The target was a DUF2283 domain-containing protein from Bacteroidota.

Target sequence: MIEAVFISYKDGYFKFLFETGEEMVFEEVHPRALKQYDLKNDKSLIGKSFLVSFIEVIEDADEDFVIYRIESLKPL

Starting nanobody, numbered sequentially along the chain: DVQLVESGGGLVQPGGSLRLSCAASGFTLSNYNMGWFRQAPGKEREFIGSITSIGGSTFYAVSEKGRFTISRDNSKNTLYLQMNSLRPEDTAVYYCAASQGGFRRKSIDYWGQGTLVTVSS

This is the structural model for those sequences.
């Protein structure tokens, strides 16, 4: 897991700034993590730090080859 | 100004190898997930594989498994595609792409101009 700050949910994408300096957007968040942290609607989560893990999800749909999904969020 | 410039394409015999480069300017390549695509004449653009910004993990389309290797050199701001055991059906224009997320059509921020690879005896 790696430390990141939740930046925004916009246009269906969850944006995080990682401690290594990179920004990454995620197309999905595991439902269990969204139950715990309502990243879509809870504005108080903006700027909060998490330990993040994510996976690559293979999509065999036309023009959608791989997406990234957050698997877990732990508070810091 | 942001640019991705592919190079290293050319004519190669079947069974041969070729390494493509994708040089980034105007942005730091390591801040993006980077991908390789190709487009053969008369066909739609096809995903080859990608490397993530976080952790440098690679993913390959099933059809390309075992023959192609994606790597990057952050000090040179350059992405690579090593292609081995080339076949005539690998003939295509090869493109690199940058995305902060996955490689859905709408999520790709930048495309390169392409470099032609021809596999023929």
């Amino acid at each position: 897991m790696i430390e990141a700050v939740f930046i925004s949910y916009k246009d269906g994408y969850f944006k995080f700034l990682f401690e290594t300096g990179e920004e990454m957007v995620f197309e999905e968040v595991h439902p269990r993590a969204l139950k715990q942290y309502d990243l879509k609607n809870d504005k108080s989560l903006i700027g909060k730090s998490f330990l993040v893990s994510f996976i690559e999800v293979i999509e065999d749909a036309d023009e959608d080859f791989v997406i990234y999904r957050i698997e877990s969020l732990k508070p810091l | 100004d942001v640019q991705l410039v592919e190079s290293g394409g050319g004519l190669v015999q079947p069974g041969g190898s070729l390494r493509l480069s994708c040089a980034a300017s105007g942005f730091t390549l390591s801040n993006y997930n980077m991908g390789w695509f190709r487009q053969a004449p008369g066909k739609e653009r096809e995903f080859i594989g990608s490397i993530t910004s976080i952790g440098g993990s690679t993913f390959y389309a099933v059809s390309e498994k075992g023959r192609f290797t994606i790597s990057r050199d952050n000090s040179k701001n350059t992405l690579y595609l090593q292609m081995n055991s080339l076949r005539p059906e690998d003939t295509a224009v090869y493109y690199c792409a940058a995305s902060q997320g996955g490689f859905r059509r709408k999520s790709i921020d930048y495309w390169g101009q392409g470099t032609l690879v021809t596999v023929s005896s």

All structures and changes in binding described here were computed from models of the interface, and none was measured.

## Round 1: F103->H

Predicted binding was reduced by F103->H in CDR3. The backbone of F103 had formed a hydrogen bond with that of target V66, but with histidine the nanobody could not be placed reliably. Histidine has the same backbone, so the phenyl ring may have helped hold the loop in position. The starting design remained the running best.

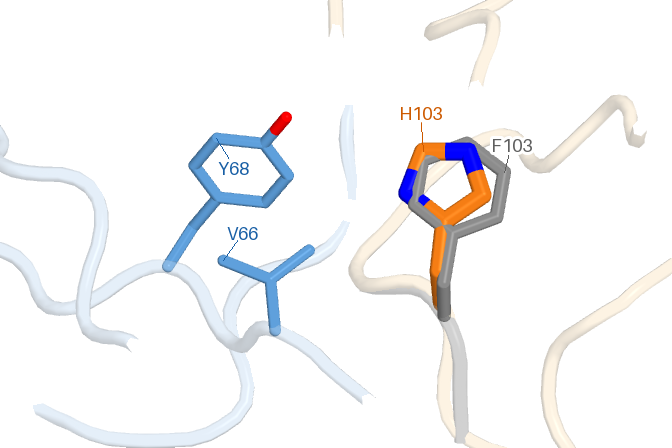
F103->H near target V66 and Y68, with the old side chain in gray, the new one in orange and target residues in blue. Here and below, any dashes link polar atoms that lie close in one sampled model; the text goes by what most predictions agree on, which may be fewer bonds.

## Round 2: N33->R

The CDR1 replacement N33->R had a negative predicted effect and was dropped. N33 had rested against target Y68, whereas the variant had no dependable binding mode. A long, charged side chain probably fitted poorly there.

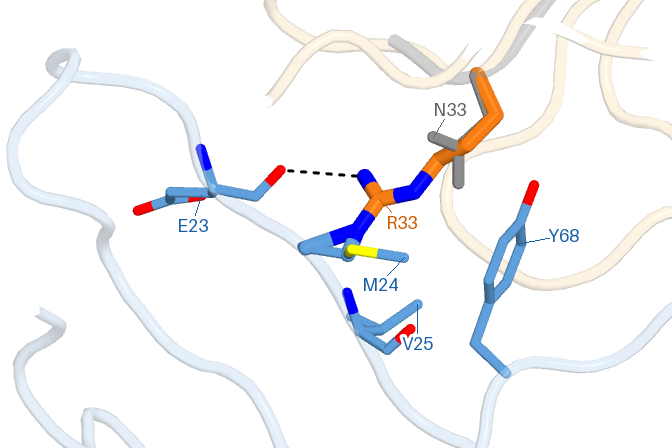
N33->R with target E23, M24, V25 and Y68.

## Round 3: R105->K

R105->K in CDR3 left predicted binding essentially unchanged. Arginine had only grazed target E63 and D64, while lysine lay against E63 and formed a salt bridge. A charge pair at the rim, competing with water, may be worth little. R105 stayed.

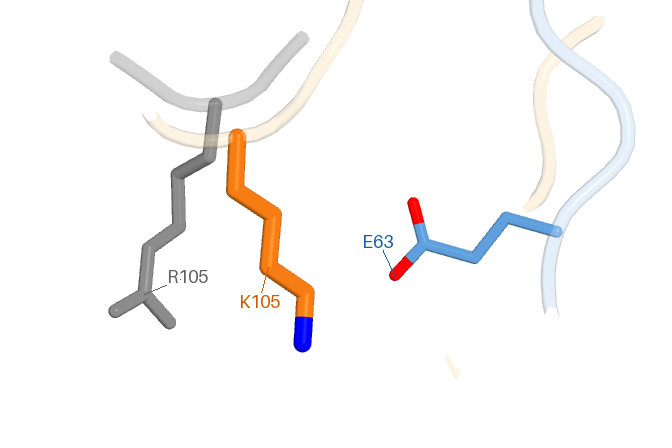
R105->K beside target E63.

## Round 4: G102->K

With G102->K in CDR3, predicted binding was reduced. The glycine backbone had hydrogen-bonded to target E27, and the lysine variant gave no convincing complex despite that nearby acid. There may have been no room for a side chain, and glycine was retained.

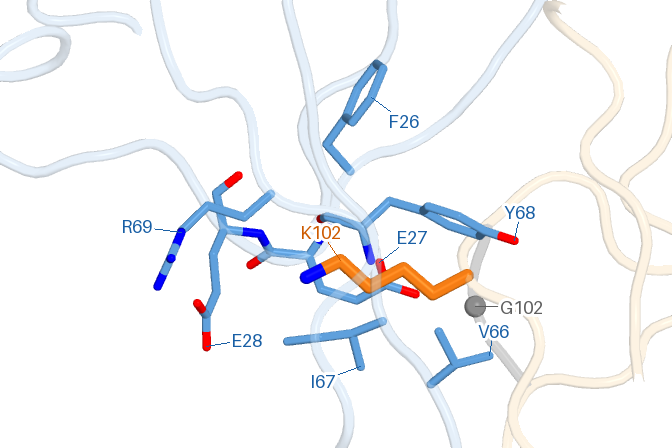
G102->K laid onto the earlier design's pose, near target E27, E28 and V66 to R69.

## Round 5: N31->S

The predicted effect of N31->S in CDR1 was neutral, and it was not kept. Both residues merely brushed the target around E22 and E23. Elsewhere, binder S50 gained a hydrogen bond to target Y68, while binder Q100 lost its packing against target V25.

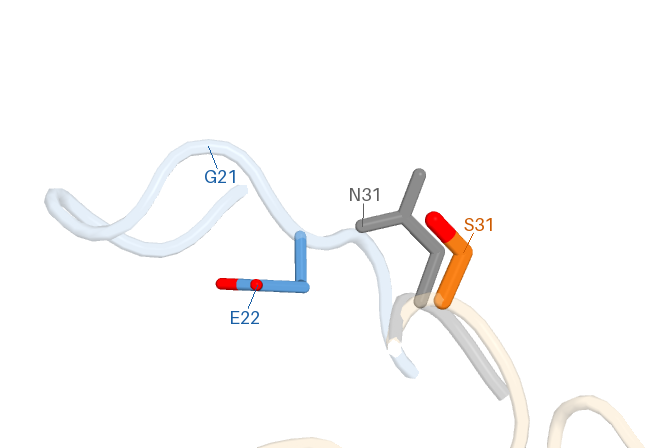
N31->S next to target G21 and E22.

## Round 6: R104->K

Predicted binding was about unchanged after R104->K in CDR3. Arginine had leaned on target D64 and I67; lysine met F65 and I67 and formed a salt bridge with E59. Binder S50 also gained a hydrogen bond to target E56. The two arrangements seemed comparable, and R104 remained.

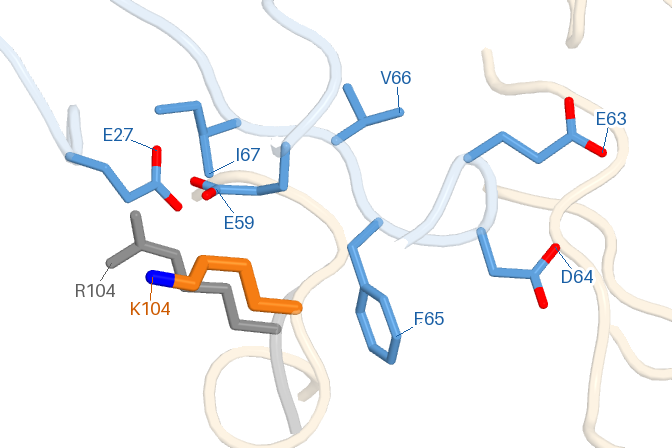
R104->K among target E59, D64, F65 and I67.

## Round 7: S30->M

S30->M in CDR1 made no appreciable difference to predicted binding and was set aside. Serine had skimmed target E22, and the longer methionine still only skimmed G21 and E22, suggesting a peripheral position. A hydrogen bond from binder S50 to target E56 again appeared without evident benefit.

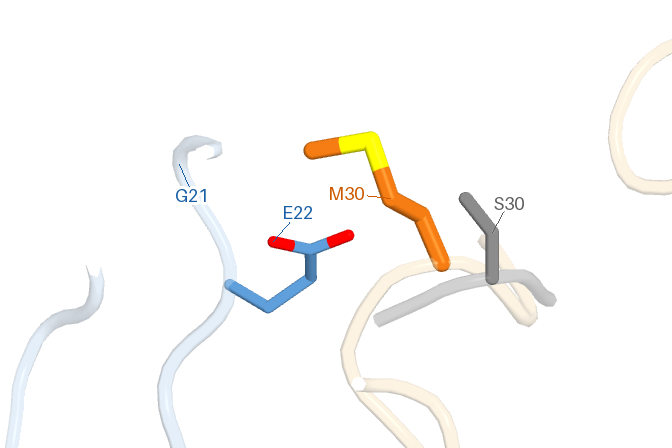
S30->M near target G21 and E22.

## Round 8: G102->M

The predicted effect of G102->M was negative. Glycine had bonded to target E27 through its backbone, but with methionine no trustworthy pose emerged. An uncharged residue had now failed as lysine did, pointing to size or backbone geometry. G102 stayed.

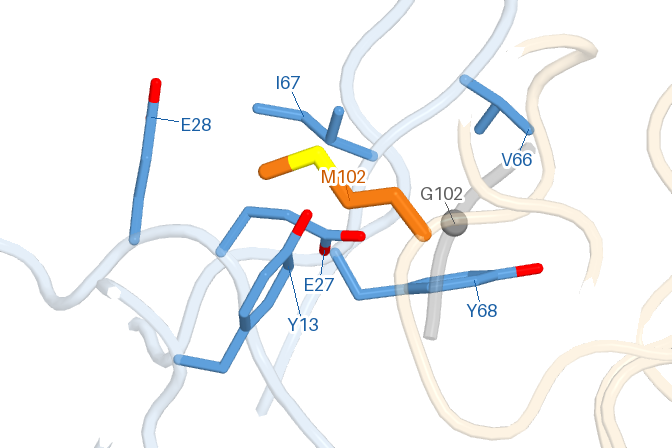
G102->M overlaid on the earlier design's pose, with target Y13, E27, I67 and Y68.

## Round 9: S53->N

After S53->N in CDR2, predicted binding was effectively unchanged. Serine had made only glancing contact with target E22 and M24, while asparagine hydrogen-bonded to the backbone of E23. Binder S50 also bonded to target E56 and Y68. These bonds may only have repaid the cost of shedding water, and the replacement was not kept.

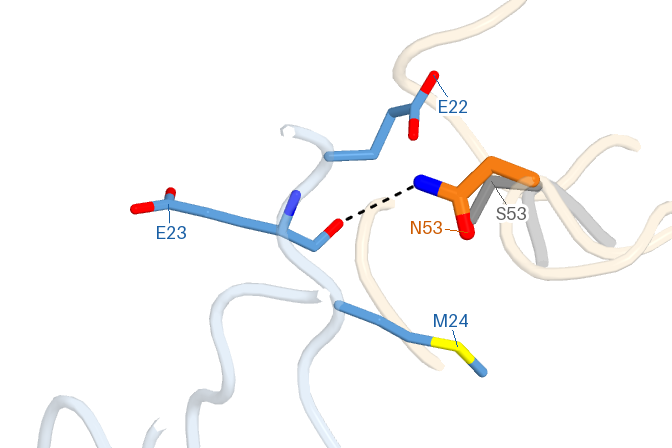
S53->N alongside target E22, E23 and M24.

## Round 10: N33->F

N33->F reduced predicted binding and was discarded. Asparagine had sat against target Y68, and although a phenyl ring can stack with tyrosine, this variant had no reliable placement. Together with the arginine result, this suggested limited space at position 33.

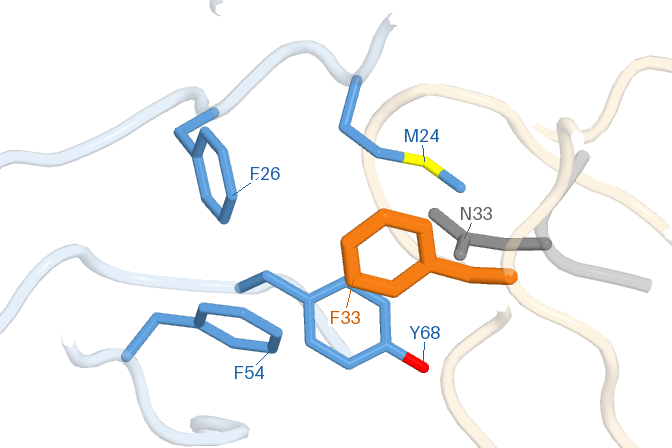
N33->F among target M24, F26, F54 and Y68.

## Round 11: G102->R

Predicted binding was reduced with G102->R, leaving the starting design as the running best. The pose in which glycine bonded to target E27 gave way to an uncertain one. Arginine, like lysine, apparently could not exploit the neighboring acids from this position.

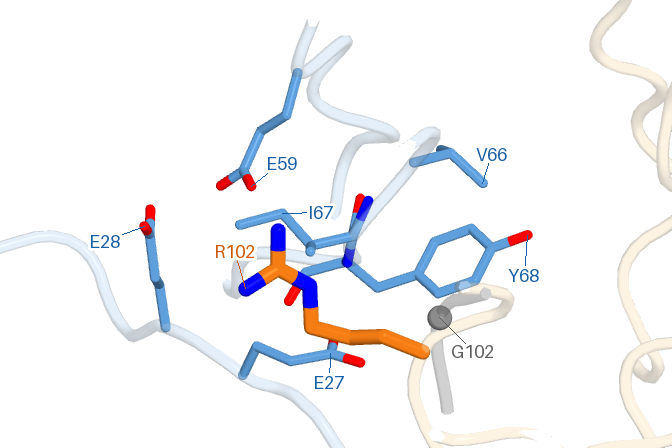
G102->R superimposed on the earlier design's pose, near target E27, E28 and E59.

## Round 12: T52->N

T52->N in CDR2 greatly improved predicted binding and gave a new running best. Threonine had contacted target Y68, while asparagine reached both Y68 and F54. Binder R105 also settled against target E63, with a hydrogen bond between their backbones.

On the other side, binder Q100 lost its packing against target V25, and binder E44 came near the like-charged target D62. A better fit against the aromatic residues and the added backbone pairing plausibly outweighed those costs.

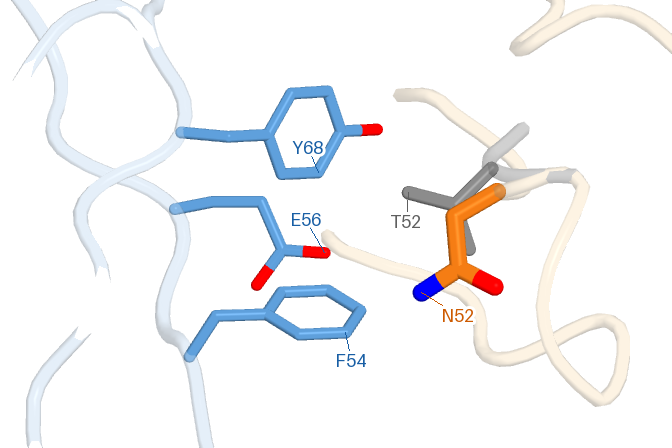
T52->N with target F54, E56 and Y68.

## Round 13: G55->L

Added to the N52 design, G55->L in CDR2 had a positive predicted effect. Glycine had made no lasting contact, whereas leucine lay against target F54, probably covering exposed nonpolar surface. Binder E44 was no longer close to target D62, which may also have helped. Binder N52 lost its packing with target Y68, and binder S107 its hydrogen bond to target Y13. The running best now carried T52->N + G55->L.

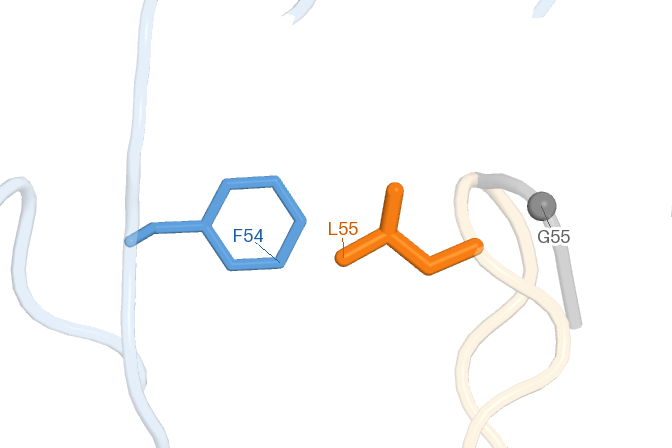
G55->L beside target F54.

## Round 14: F59->L

F59->L in CDR2 reduced predicted binding and was not carried forward. Leucine touched target E56, I58 and V66 just as phenylalanine had, so the local contacts did not explain the result. The broader ring may have covered them better, and binder I54 also lost touch with target I2.

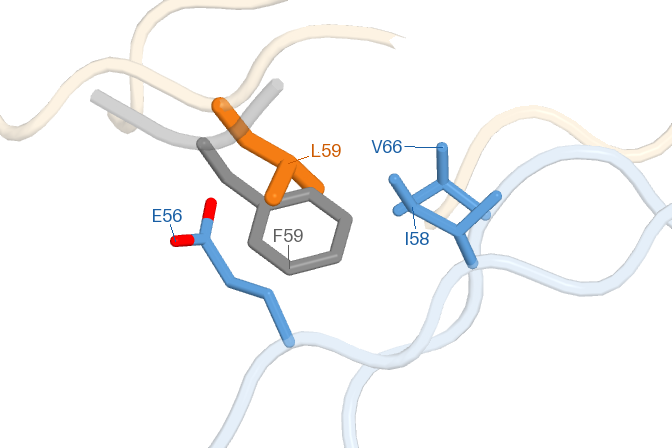
F59->L facing target E56, I58 and V66.

## Round 15: L55->F

For L55->F, the predicted effect was negative. Phenylalanine kept leucine's contact with target F54 and added I2, while binder N52 regained target Y68. These gains did not account for the outcome, though a rigid ring may have fitted less comfortably. Leucine was retained.

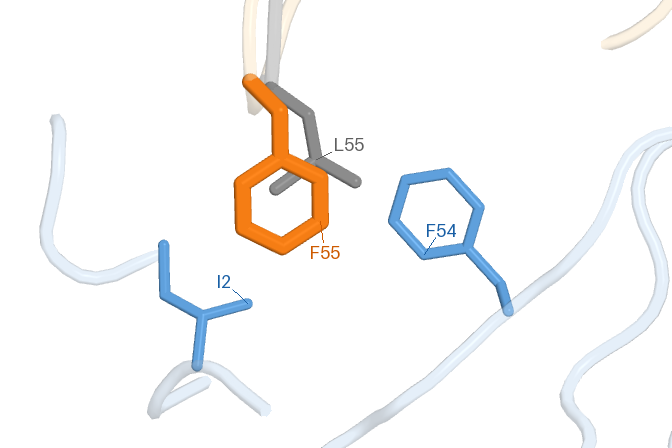
L55->F near target I2 and F54.

## Round 16: I54->R

Predicted binding was sharply reduced by I54->R in CDR2. Isoleucine had nestled among target I2, F18, E22, M24 and F54. Arginine kept F18 and E22, adding a salt bridge to E22 and a hydrogen bond to T20, but lost the rest.

Binder N52 and L55 also came away from target F54, and binder F47 from target V66. New contacts from binder Q100 to target E23 and V25, and from binder R104 to target E28, did not compensate. This largely hydrophobic patch appeared to need a nonpolar partner, and I54 stayed.

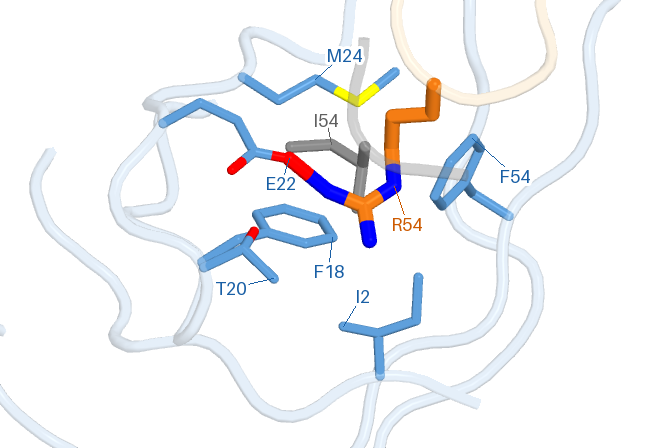
I54->R amid target I2, F18, T20, E22, M24 and F54.

## Round 17: G102->Q

G102->Q had a strongly negative predicted effect and was rejected. Where glycine had offered a backbone hydrogen bond to target E27, glutamine left the complex without a credible pose. Charged, nonpolar and neutral polar side chains had all fared poorly, consistent with a tight space or a loop shape that needs glycine. All were long, however, and small ones went untested.

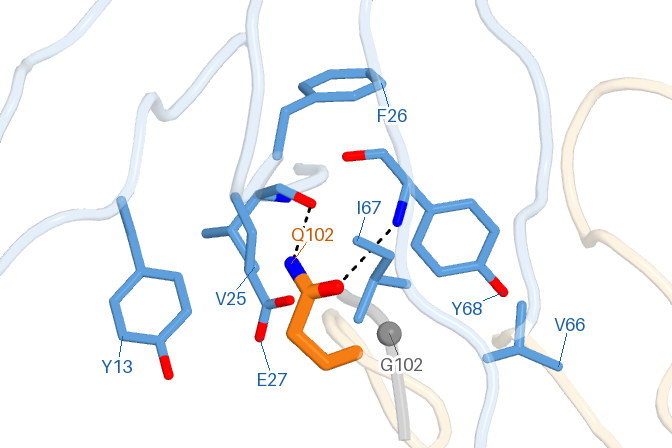
G102->Q with target V25, F26, E27 and V66 to Y68.

## Round 18: F59->S

With F59->S, predicted binding was reduced. Serine traded the ring's packing against target E56, I58 and V66 for a hydrogen bond to E56. Binder I54 again lost target I2, although binder Q100 recovered its packing with target V25. As with leucine, a smaller residue probably covered this surface less well, and F59 remained.

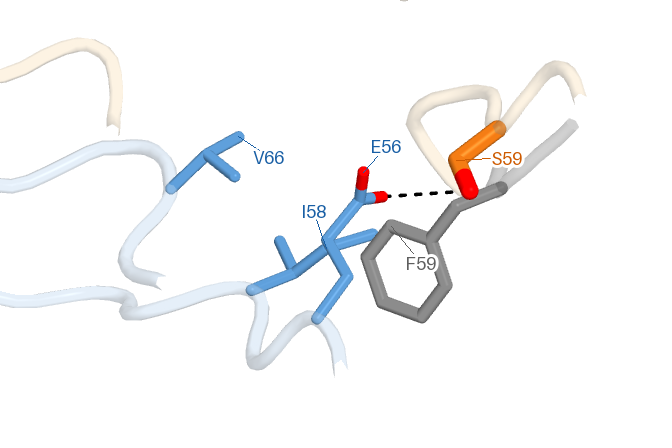
F59->S opposite target E56, I58 and V66.

## Round 19: Q100->I

Predicted binding was improved by Q100->I in CDR3, and the replacement was kept. The backbone hydrogen bond to target V25 persisted, and isoleucine added packing against that valine, which glutamine lacked in the running best. A nonpolar, beta-branched residue likely suited both the valine and the extended shape needed to pair with a strand.

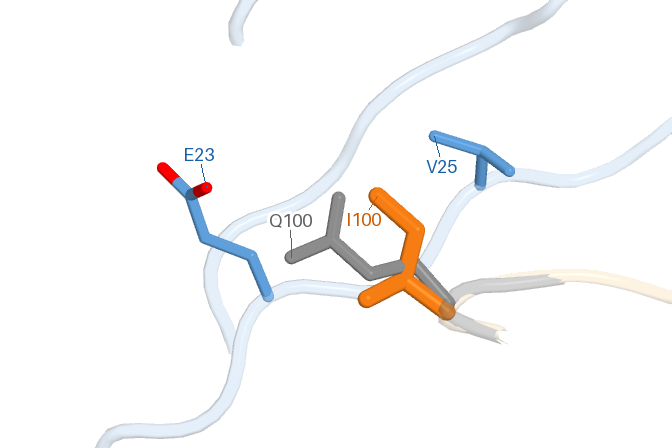
Q100->I next to target E23 and V25.

## The final design and what the predictions favored

The best design overall carried T52->N + G55->L + Q100->I. Its predicted binding was greatly improved over the start, and its interface was modelled with confidence.

Final sequence: DVQLVESGGGLVQPGGSLRLSCAASGFTLSNYNMGWFRQAPGKEREFIGSINSILGSTFYAVSEKGRFTISRDNSKNTLYLQMNSLRPEDTAVYYCAASIGGFRRKSIDYWGQGTLVTVSS

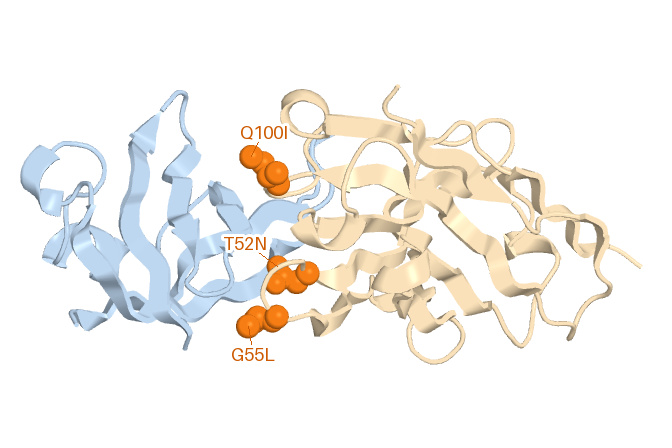
The whole final complex, with the target in pale blue, the binder in pale orange and side chains that differ from the start as orange spheres.

The predictions favored a CDR2 that covered the nonpolar side chains of the target's strands. That meant a hydrophobic isoleucine at binder position 54 against target I2, F18 and M24, leucine at 55 against target F54, and an aromatic ring at 59 across target E56, I58 and V66. Asparagine at 52 brought the largest predicted gain, and in the final model it touched target F54 and hydrogen-bonded to Y68. The binder's compact N33 rested on the same tyrosine, and its framework F47 on target V66.

In CDR3, the predictions favored backbone hydrogen bonds: isoleucine at 100 with target V25, glycine at 102 with target E27, and phenylalanine at 103 with target V66. Replacements at binder positions 30, 31, 53, 104 and 105 made little difference, even when they added salt bridges or hydrogen bonds.

The choices to avoid, by these predictions, were long side chains at 102, bulky ones at 33, histidine at 103, phenylalanine at 55 and smaller residues at 59. Although the target is acidic, positive charge at 33, 54 or 102 reduced predicted binding, so close fit and nonpolar coverage appeared to matter more than opposite charge.